# Reading a nanobody interface, side chain by side chain

Our target is an AraC effector-binding domain-containing protein from Cellulomonas.

Target sequence, possibly a single domain: MVRTTVVPVVVDRPAVPYVGITASVTPGTFARAAGGFPELFAWLTAHSLHPAGPPFFRYDVVDPERGMVVEAGVPLSEAVHWTDGGVVTGVLPAGRYAVTSHVGPPDELVQVTAGMQAWAAAEGLRFDRWDTPEGEAWGCRLELQLTDPLVEPEMARWETQLALRLADDEPAAGTGGDLGDTGLL

Starting nanobody, numbered sequentially along the chain: QLQLVESGGGLVQAGGSLRLSCTASGFALYMGWFRQGPGKEREFVASIYRYFSFTYYADSVKGRFTISRDNAKNTLYLQMNSLKSEDTAVYYCAADGDGFYDDGYLSEENNYWGKGTRVTVSS

Folding the sequences together gives this model.
């Protein structure tokens, strides 16, 4: 049951470096992804690094029936060029994002995401996503954890911000990069 | 504009304890405490990240001071134990001003500041 969901908006976001821990999970084993956060924070402390924003889950590939590839991550103010101990580095790509906030248990986020997709279709917007044999891949699909579960155990009070990258508009001359044009407009 | 209001300062004997509070009018990714002693530059004391109790302390207060937060009340605390005369200062609550993605932790130049609360440690 969706308790409180804000109407989505489009926000421009800069490229944001991050570090994370990747897990392959199913809906029934999602806790394995969340279990990455204690390890990640220990790693940050050991390397004198300070998060520059809220922790998040980044969904790289989604197949709700077979599995998901999810990163438990935190943003940084500067890129890290090397890591160890299972920590990966990456960049949340710059671009336009559809953004909404939700208050409620995490199992409601499937319905919230479906609502965002319906909203985007009605607005004529397309997400930065594509199909692969392993599932639906996303350029950047985030759940920002605005409520610390160690401080608030009642999931009905958890606030999550969803940020889903939209397909690029037709780029200005000279646009290029590591992400490449995935065929999205 | 983020507003920060400190309280809890006072006079305490050396070896004693005091707890400072700071209520914020809104969200801050990092909150913390600085202090300025008589004739001294303002110095960092402690900071706390909003999530997972990630904290940082100046070496001079490690083991004696504990920073904590109550996010539901937007309130920051500093528990000061084993106080020394050197801890006498005006204590300032600080919060980052920029929200997400462009700060790693508190810096003196980019913070919102409270007006301060005085702590005097007598021998």
């Amino acid at each position: 049951m969706v308790r409180t969901t804000v109407v989505p908006v489009v926000v421009d976001r800069p490229a944001v470096p991050y570090v994370g821990i990747t897990a392959s999970v199913t809906p029934g084993t999602f806790a394995r992804a969340a279990g990455g956060f204690p390890e990640l924070f220990a790693w940050l402390t050991a390397h004198s690094l300070h998060p520059a924003g809220p922790p998040f889950f980044r969904y790289d590939v989604v197949d709700p029936e077979r599995g998901m590839v999810v990163e438990a991550g935190v943003p940084l103010s500067e890129a890290v060029h090397w890591t160890d101990g299972g920590v990966v580095t990456g960049v949340l790509p710059a671009g336009r994002y559809a953004v909404t906030s939700h208050v409620g248990p995490p199992d409601e986020l499937v319905q919230v995401t479906a609502g965002m997709q319906a909203w985007a279709a009605a607005e004529g917007l397309r997400f930065d996503r594509w199909d692969t044999p392993e599932g639906e891949a996303w350029g950047c699909r985030l759940e920002l954890q605005l409520t610390d579960p160690l401080v608030e155990p009642e999931m009905a009070r958890w606030e999550t911000q969803l940020a889903l990258r939209l397909a690029d508009d037709e780029p200005a001359a000279g646009t290029g990069g590591d992400l490449g044009d995935t065929g999205l407009l | 504009q983020l507003q920060l209001v400190e309280s809890g300062g006072g006079l305490v004997q050396a070896g004693g304890s005091l707890r400072l509070s700071c209520t914020a009018s809104g969200f801050a990714l990092y909150m913390g405490w600085f202090r300025q002693g008589p004739g001294k530059e303002r110095e960092f004391v402690a900071s706390i990240y909003r999530y997972f109790s990630f904290t940082y302390y100046a070496d001079s207060v490690k083991g004696r001071f504990t920073i904590s937060r109550d996010n539901a009340k937007n309130t920051l605390y500093l528990q000061m134990n084993s106080l020394k005369s050197e801890d006498t200062a005006v204590y300032y609550c600080a919060a980052d001003g920029d929200g997400f993605y462009d700060d790693g932790y508190l810096s003196e130049e980019n913070n919102y500041w409270g007006k301060g609360t005085r702590v005097t440690v007598s021998s």

Every structure and outcome here is a computed prediction, untested by experiment.

## Around the target's Pro51 and Ala52

We begin with D102S, at a binder aspartate that only grazes the target's Ala52. Predicted affinity goes up, and this mutant becomes the baseline. Ser102 makes a backbone-to-backbone hydrogen bond with that alanine, and the backbone of binder Asp103 gains one to target Ser77. Perhaps the smaller, neutral side chain lets the loop settle closer.

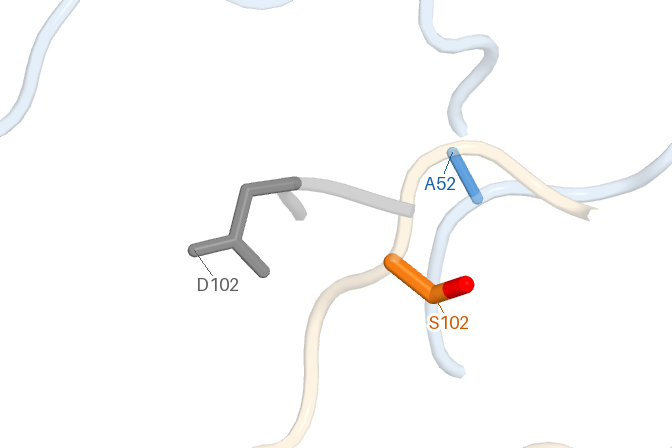
D102S beside target Ala52, with the old side chain gray, the new one orange and the target blue. Dashes in these pictures mark polar contacts in a single prediction; the text counts only contacts that most of the models share.

Now take F54N and Y101S together. Binder Phe54 rests against target Phe41, Leu44, Thr45 and Pro51, and binder Tyr101 against target Gly53, Pro54 and Pro75. Following these changes, predicted binding is greatly reduced. The nanobody cannot be placed reliably. Losing aromatic surface is a plausible cause, but we cannot divide the blame.

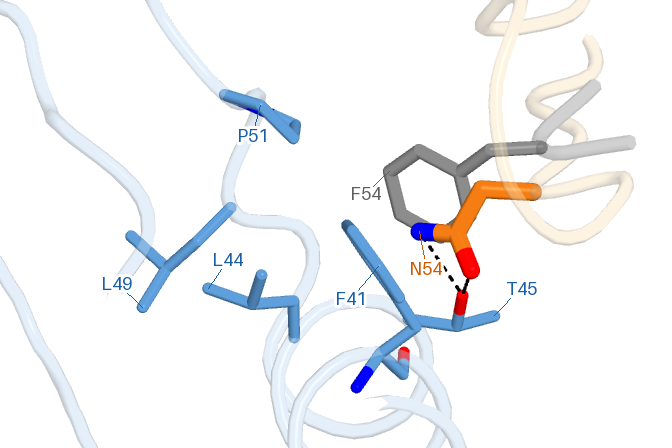
F54N among target Phe41, Leu44, Thr45 and Pro51.

F54W alone puts a larger ring at that same phenylalanine, facing the target's helix. Here the change sharply lowers predicted binding. No convincing pose emerges, which suggests that being aromatic is not enough: the ring must also fit.

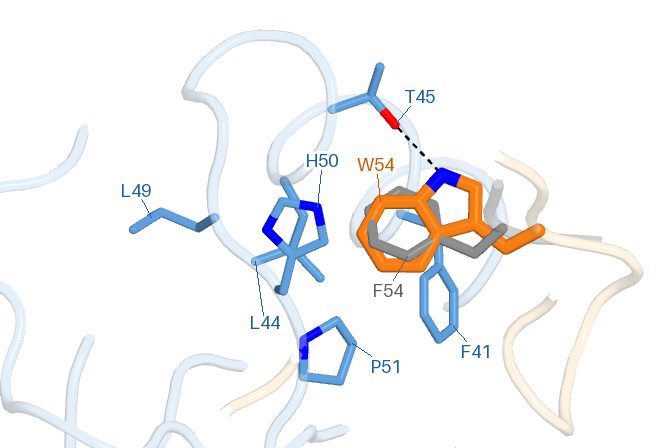
F54W among target Phe41, Leu44, Thr45 and Pro51.

## The binder's long CDR3 loop

F100I replaces a binder ring touching target Pro54 and Leu146. Versus the baseline, it is predicted to bind about equally well, and we do not keep it. Isoleucine holds on to Pro54 alone, so a smaller hydrophobic group apparently suffices.

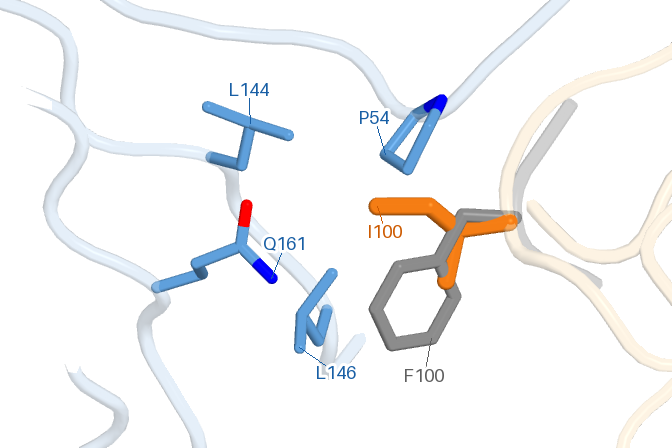
F100I near target Pro54, Leu144, Leu146 and Gln161.

G104I adds a branched side chain where the binder's glycine skims target His50 and Pro51. Predicted affinity goes far down. There is no dependable pose to inspect, but isoleucine may crowd the target or strain the turn.

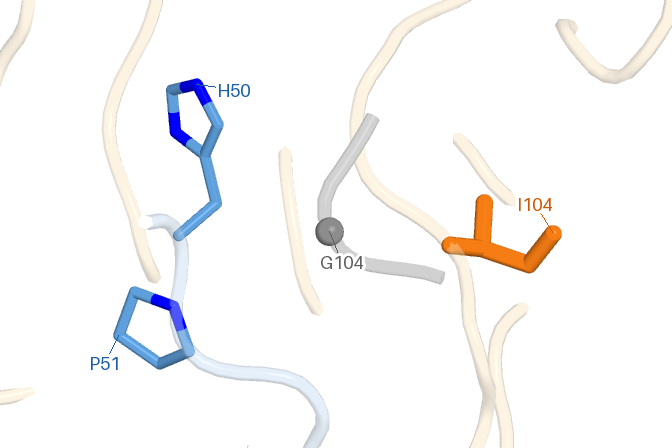
G104I beside target His50 and Pro51.

What about G104S, at the same lightly touching glycine? Following this change, modelled binding is essentially unaltered, and the baseline stays. Serine makes no lasting target contact. Binder Phe100 and Tyr101 gain contacts while binder Tyr51 and Phe52 lose hydrogen bonds, possibly an even trade. The position seems to need smallness more than glycine itself.

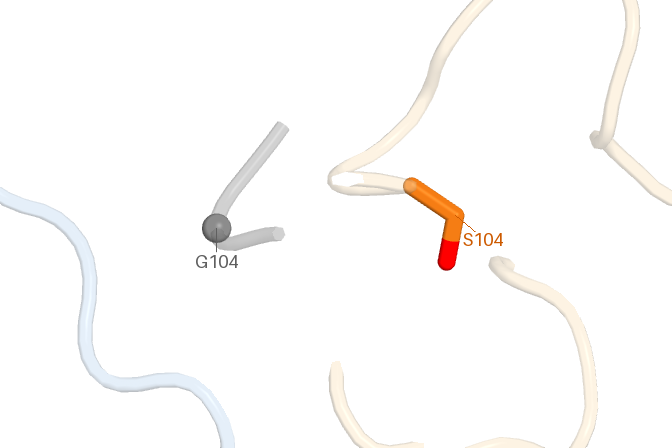
G104S, with no target residue near enough to be drawn.

S102L replaces the binder serine whose backbone bonds to target Ala52. Here leucine greatly lowers expected binding. The complex becomes uncertain. With serine ahead of aspartate and leucine far behind serine, we can infer that this close backbone approach prefers a small polar residue.

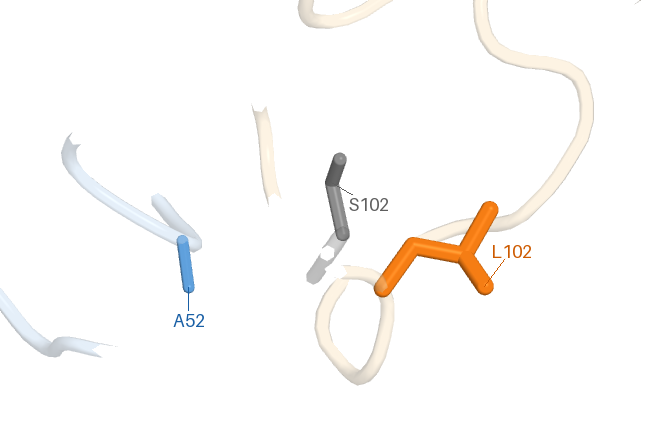
S102L beside target Ala52.

## Aromatic contacts along the target's loops

Y51V changes a binder tyrosine that lies against target Pro54, Pro55, Leu146 and Asp148 and hydrogen-bonds to the Leu146 backbone. Versus the baseline, it is predicted to bind far worse. Its placement is unreliable; valine is probably too short to bridge these stretches of the target, and it has no hydroxyl.

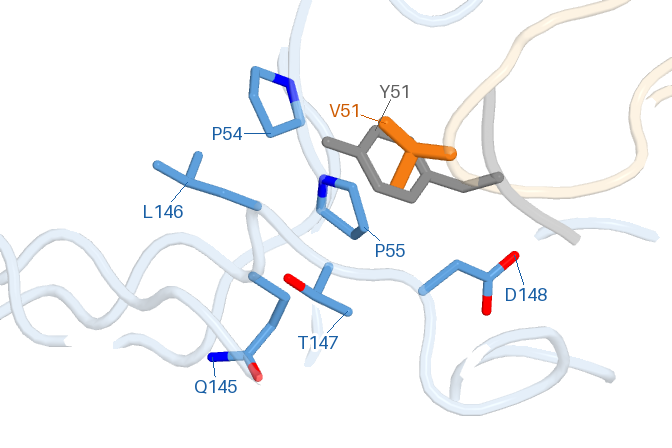
Y51V laid onto the earlier pose, near target Pro54, Pro55, Leu146 and Asp148.

Next is Y30D. Binder Tyr30 leans on target Pro51 and hydrogen-bonds to its backbone. Predicted affinity drops steeply. We get no trustworthy pose, but a short, charged aspartate is unlikely to replace either the ring or the hydrogen-bond donor.

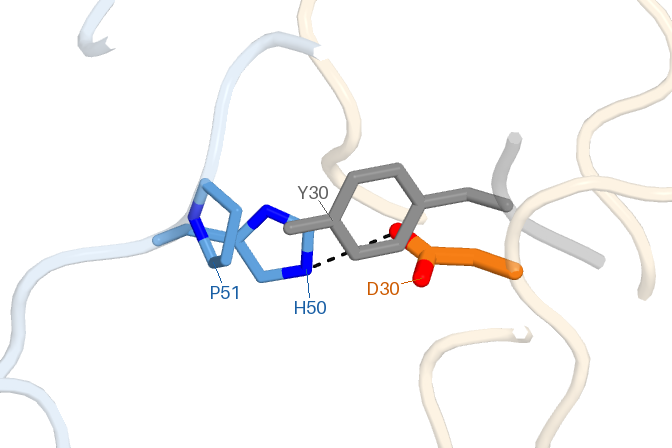
Y30D beside target His50 and Pro51.

F100W enlarges the binder ring that meets target Pro54 and Leu146. Following this change, predicted binding is reduced. Tryptophan meets target Arg13 and Leu144 instead, and binder Asp103 loses its backbone bond to target Ser77. Unlike isoleucine, it seems too bulky to stay seated on the proline.

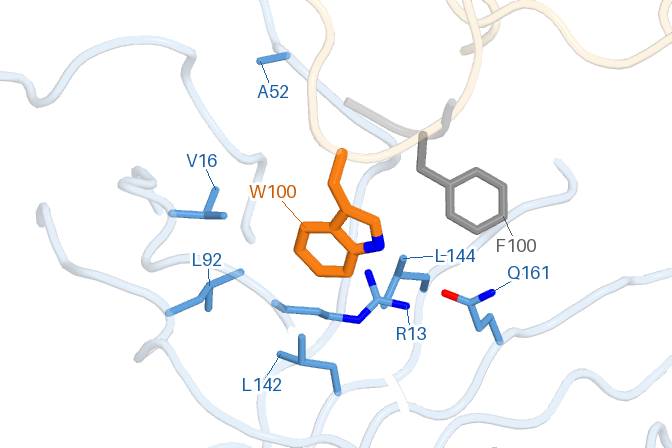
F100W near target Arg13 and Leu144, with the old binder laid onto the new pose.

Now pair F52G with Y105P. Binder Phe52 touches target Phe37, Phe41, Pro55 and Leu150, and its backbone bonds to target Asp148; binder Tyr105 touches target His50. Here the pair keeps predicted binding roughly steady and is not carried forward. Gly52 merely brushes Asp148, while Pro105 still meets His50. Binder Leu29 reaches target Pro54, and binder Arg50 bonds to the backbone of target Leu146, perhaps offsetting the lost ring contacts.

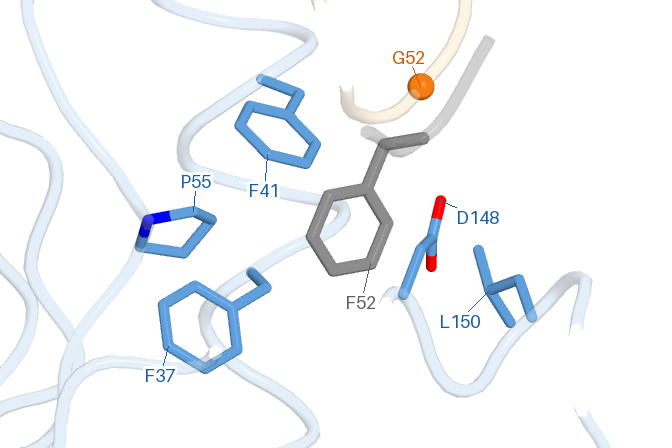
F52G among target Phe37, Phe41, Pro55, Asp148 and Leu150.

Another mutant combines Y49L and S102Q. Binder Tyr49 contacts target Phe41 and Pro51 and bonds to the backbone of target Gly53, while binder Ser102 pairs with target Ala52. Versus the baseline, this mutant is expected to bind far worse. No clear arrangement emerges. Glutamine may be too large at 102, as leucine seems to be, but either change could be responsible.

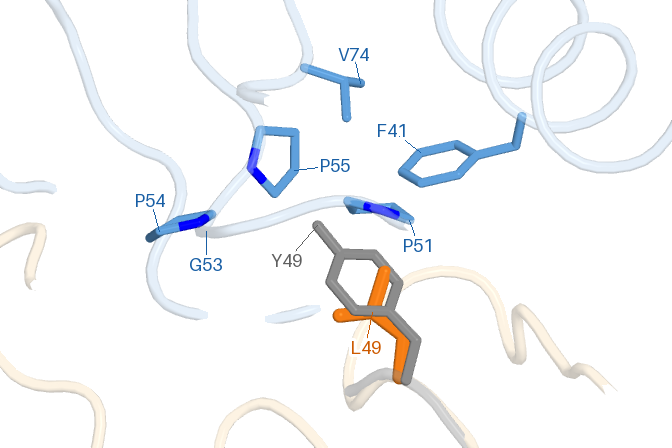
Y49L near target Phe41, Pro51 and Gly53.

Y30F removes only the hydroxyl from the binder tyrosine that bonds to the backbone of target Pro51. Predicted affinity falls a long way. The pose is in doubt even with the ring retained. Taken with Y30D, this points to a hydroxyl held at just the distance to donate a hydrogen bond.

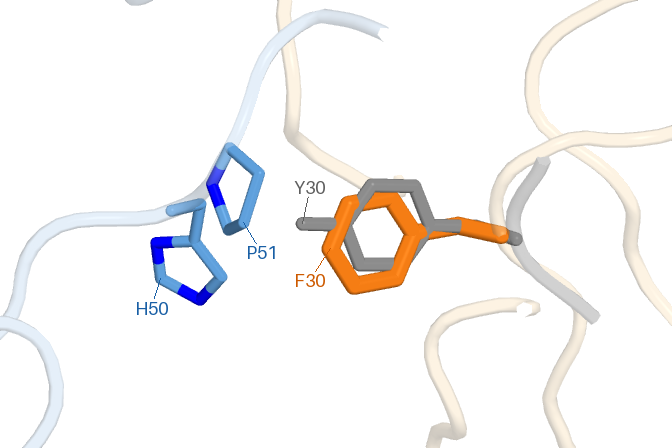
Y30F beside target His50 and Pro51.

Y105N puts an amide in place of the binder ring resting on target His50. Following this change, computed binding is about the same, so we keep tyrosine. Asparagine preserves the contact and adds a hydrogen bond to the histidine. An extra bond need not bring a gain, perhaps because both partners must give up water to form it.

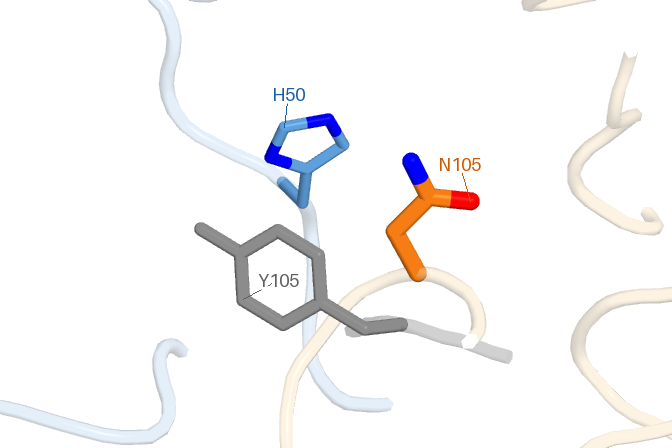
Y105N beside target His50.

## Between the target's Gly53 and Leu146 loops

L29Q introduces a polar group where the binder's leucine covers target Ala52 and Gly53. Here the change lowers predicted binding. Glutamine retains only Gly53, and binder Phe52 loses its contact with target Pro55 and its bond to target Asp148. Gains at binder Phe100 and Tyr101 evidently do not compensate; this patch probably prefers a nonpolar partner.

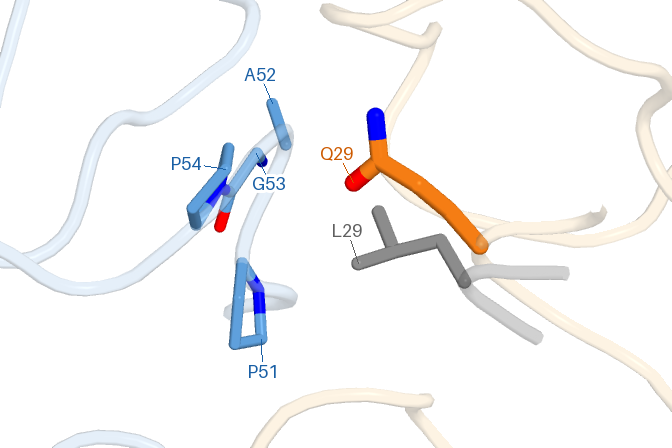
L29Q near target Ala52 and Gly53.

F52P replaces the binder ring that spans target Phe37, Phe41, Pro55 and Leu150, at a residue whose backbone bonds to target Asp148. Versus the baseline, it is predicted to bind better, and we carry it forward. Proline touches target Asp148 and Val151. Binder Phe27 and Arg50 now engage target Leu146, and binder Leu29 reaches target Pro54, while binder Tyr51 lets go of both. Proline's rigidity may favor a loop shape that shares out the contacts better.

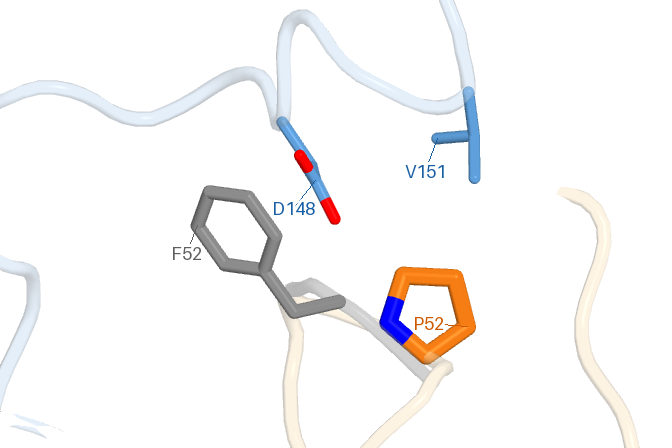
F52P near target Asp148 and Val151, with the old binder laid onto the new pose.

F27N changes the binder phenylalanine now lying against target Leu146. Predicted affinity is sharply down. Asparagine finds no stable contact and the pose shifts: binder Tyr49 leaves target Phe41, and binder Gly104 loses a backbone bond to target His50. The ring may help hold the nanobody's loop shape or orientation.

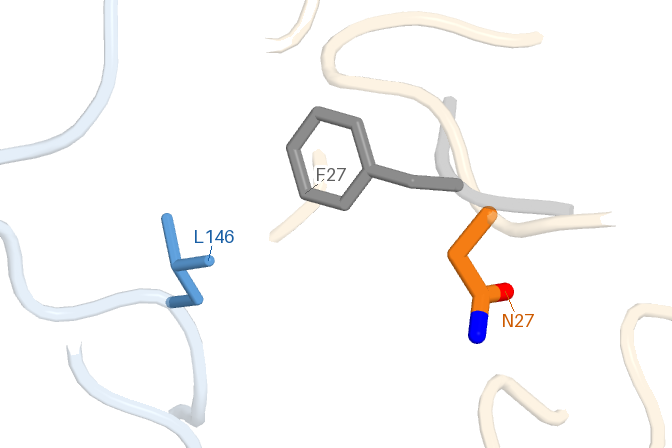
F27N beside target Leu146.

Consider Y49S with D103K. Binder Tyr49 meets target Phe41 and Pro51 and bonds to the backbone of target Gly53; binder Asp103 hardly reaches target Ser77. Following these changes, predicted binding is enhanced, and both enter the baseline. Ser49 only grazes Pro51, while the Lys103 backbone bonds to Ser77. Binder Tyr51 gains target Gln145 and Pro149, although binder Phe27 leaves target Leu146 and binder Arg50 loses a salt bridge to target Glu159. The surfaces may settle together better, but neither change can take the credit alone.

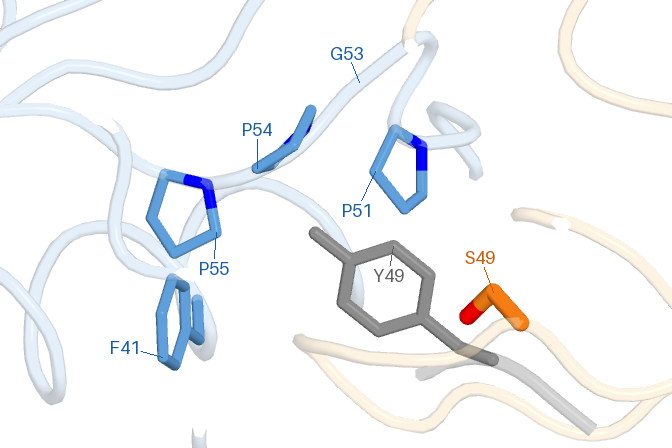
Y49S near target Phe41, Pro51 and Gly53.

## The interface as a whole

The best design carries Y49S, F52P, D102S and D103K. It is predicted to bind far better than the start, with a confidently modelled interface.

Its sequence: QLQLVESGGGLVQAGGSLRLSCTASGFALYMGWFRQGPGKEREFVASISRYPSFTYYADSVKGRFTISRDNAKNTLYLQMNSLKSEDTAVYYCAADGDGFYSKGYLSEENNYWGKGTRVTVSS

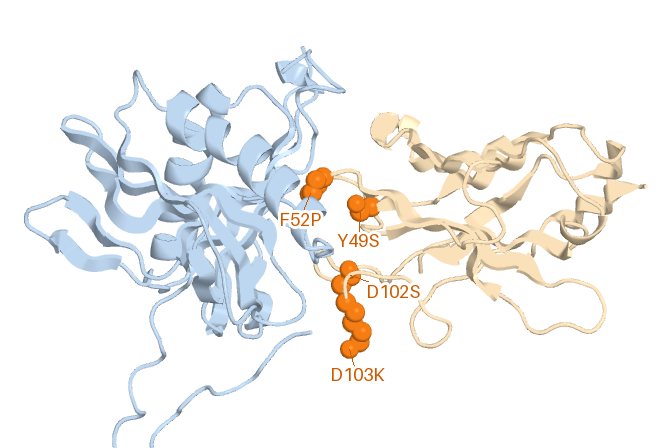
The whole final complex, with the target pale blue, the binder pale orange and side chains that differ from the start as orange spheres.

So what does this target want? The predictions favor a binder that closely follows the target loop from His50 to Pro55, covering its nonpolar surface and hydrogen-bonding to its backbone. On the binder, that means nonpolar Leu29, Tyr30 with its hydroxyl, a far-reaching Tyr51 and a phenylalanine-sized ring at 54. Binder Tyr101 bonds to target Arg13 and covers target Val16 and Pro75, though no mutant isolates its contribution. Binder Phe27 looks worth keeping, even without a steady contact in the final complex.

Around these anchors, the predictions favor binder residues that shape the loops: proline at 52, serine at 102, something small at 104, and Ser49 with Lys103 as a pair. Position 100 accepts phenylalanine or isoleucine, and 105 is forgiving. They argue against tryptophan at 54 or 100, bulky side chains at 102 or 104, polar amides at 27 or 29, and giving up the tyrosine at 30 or 51.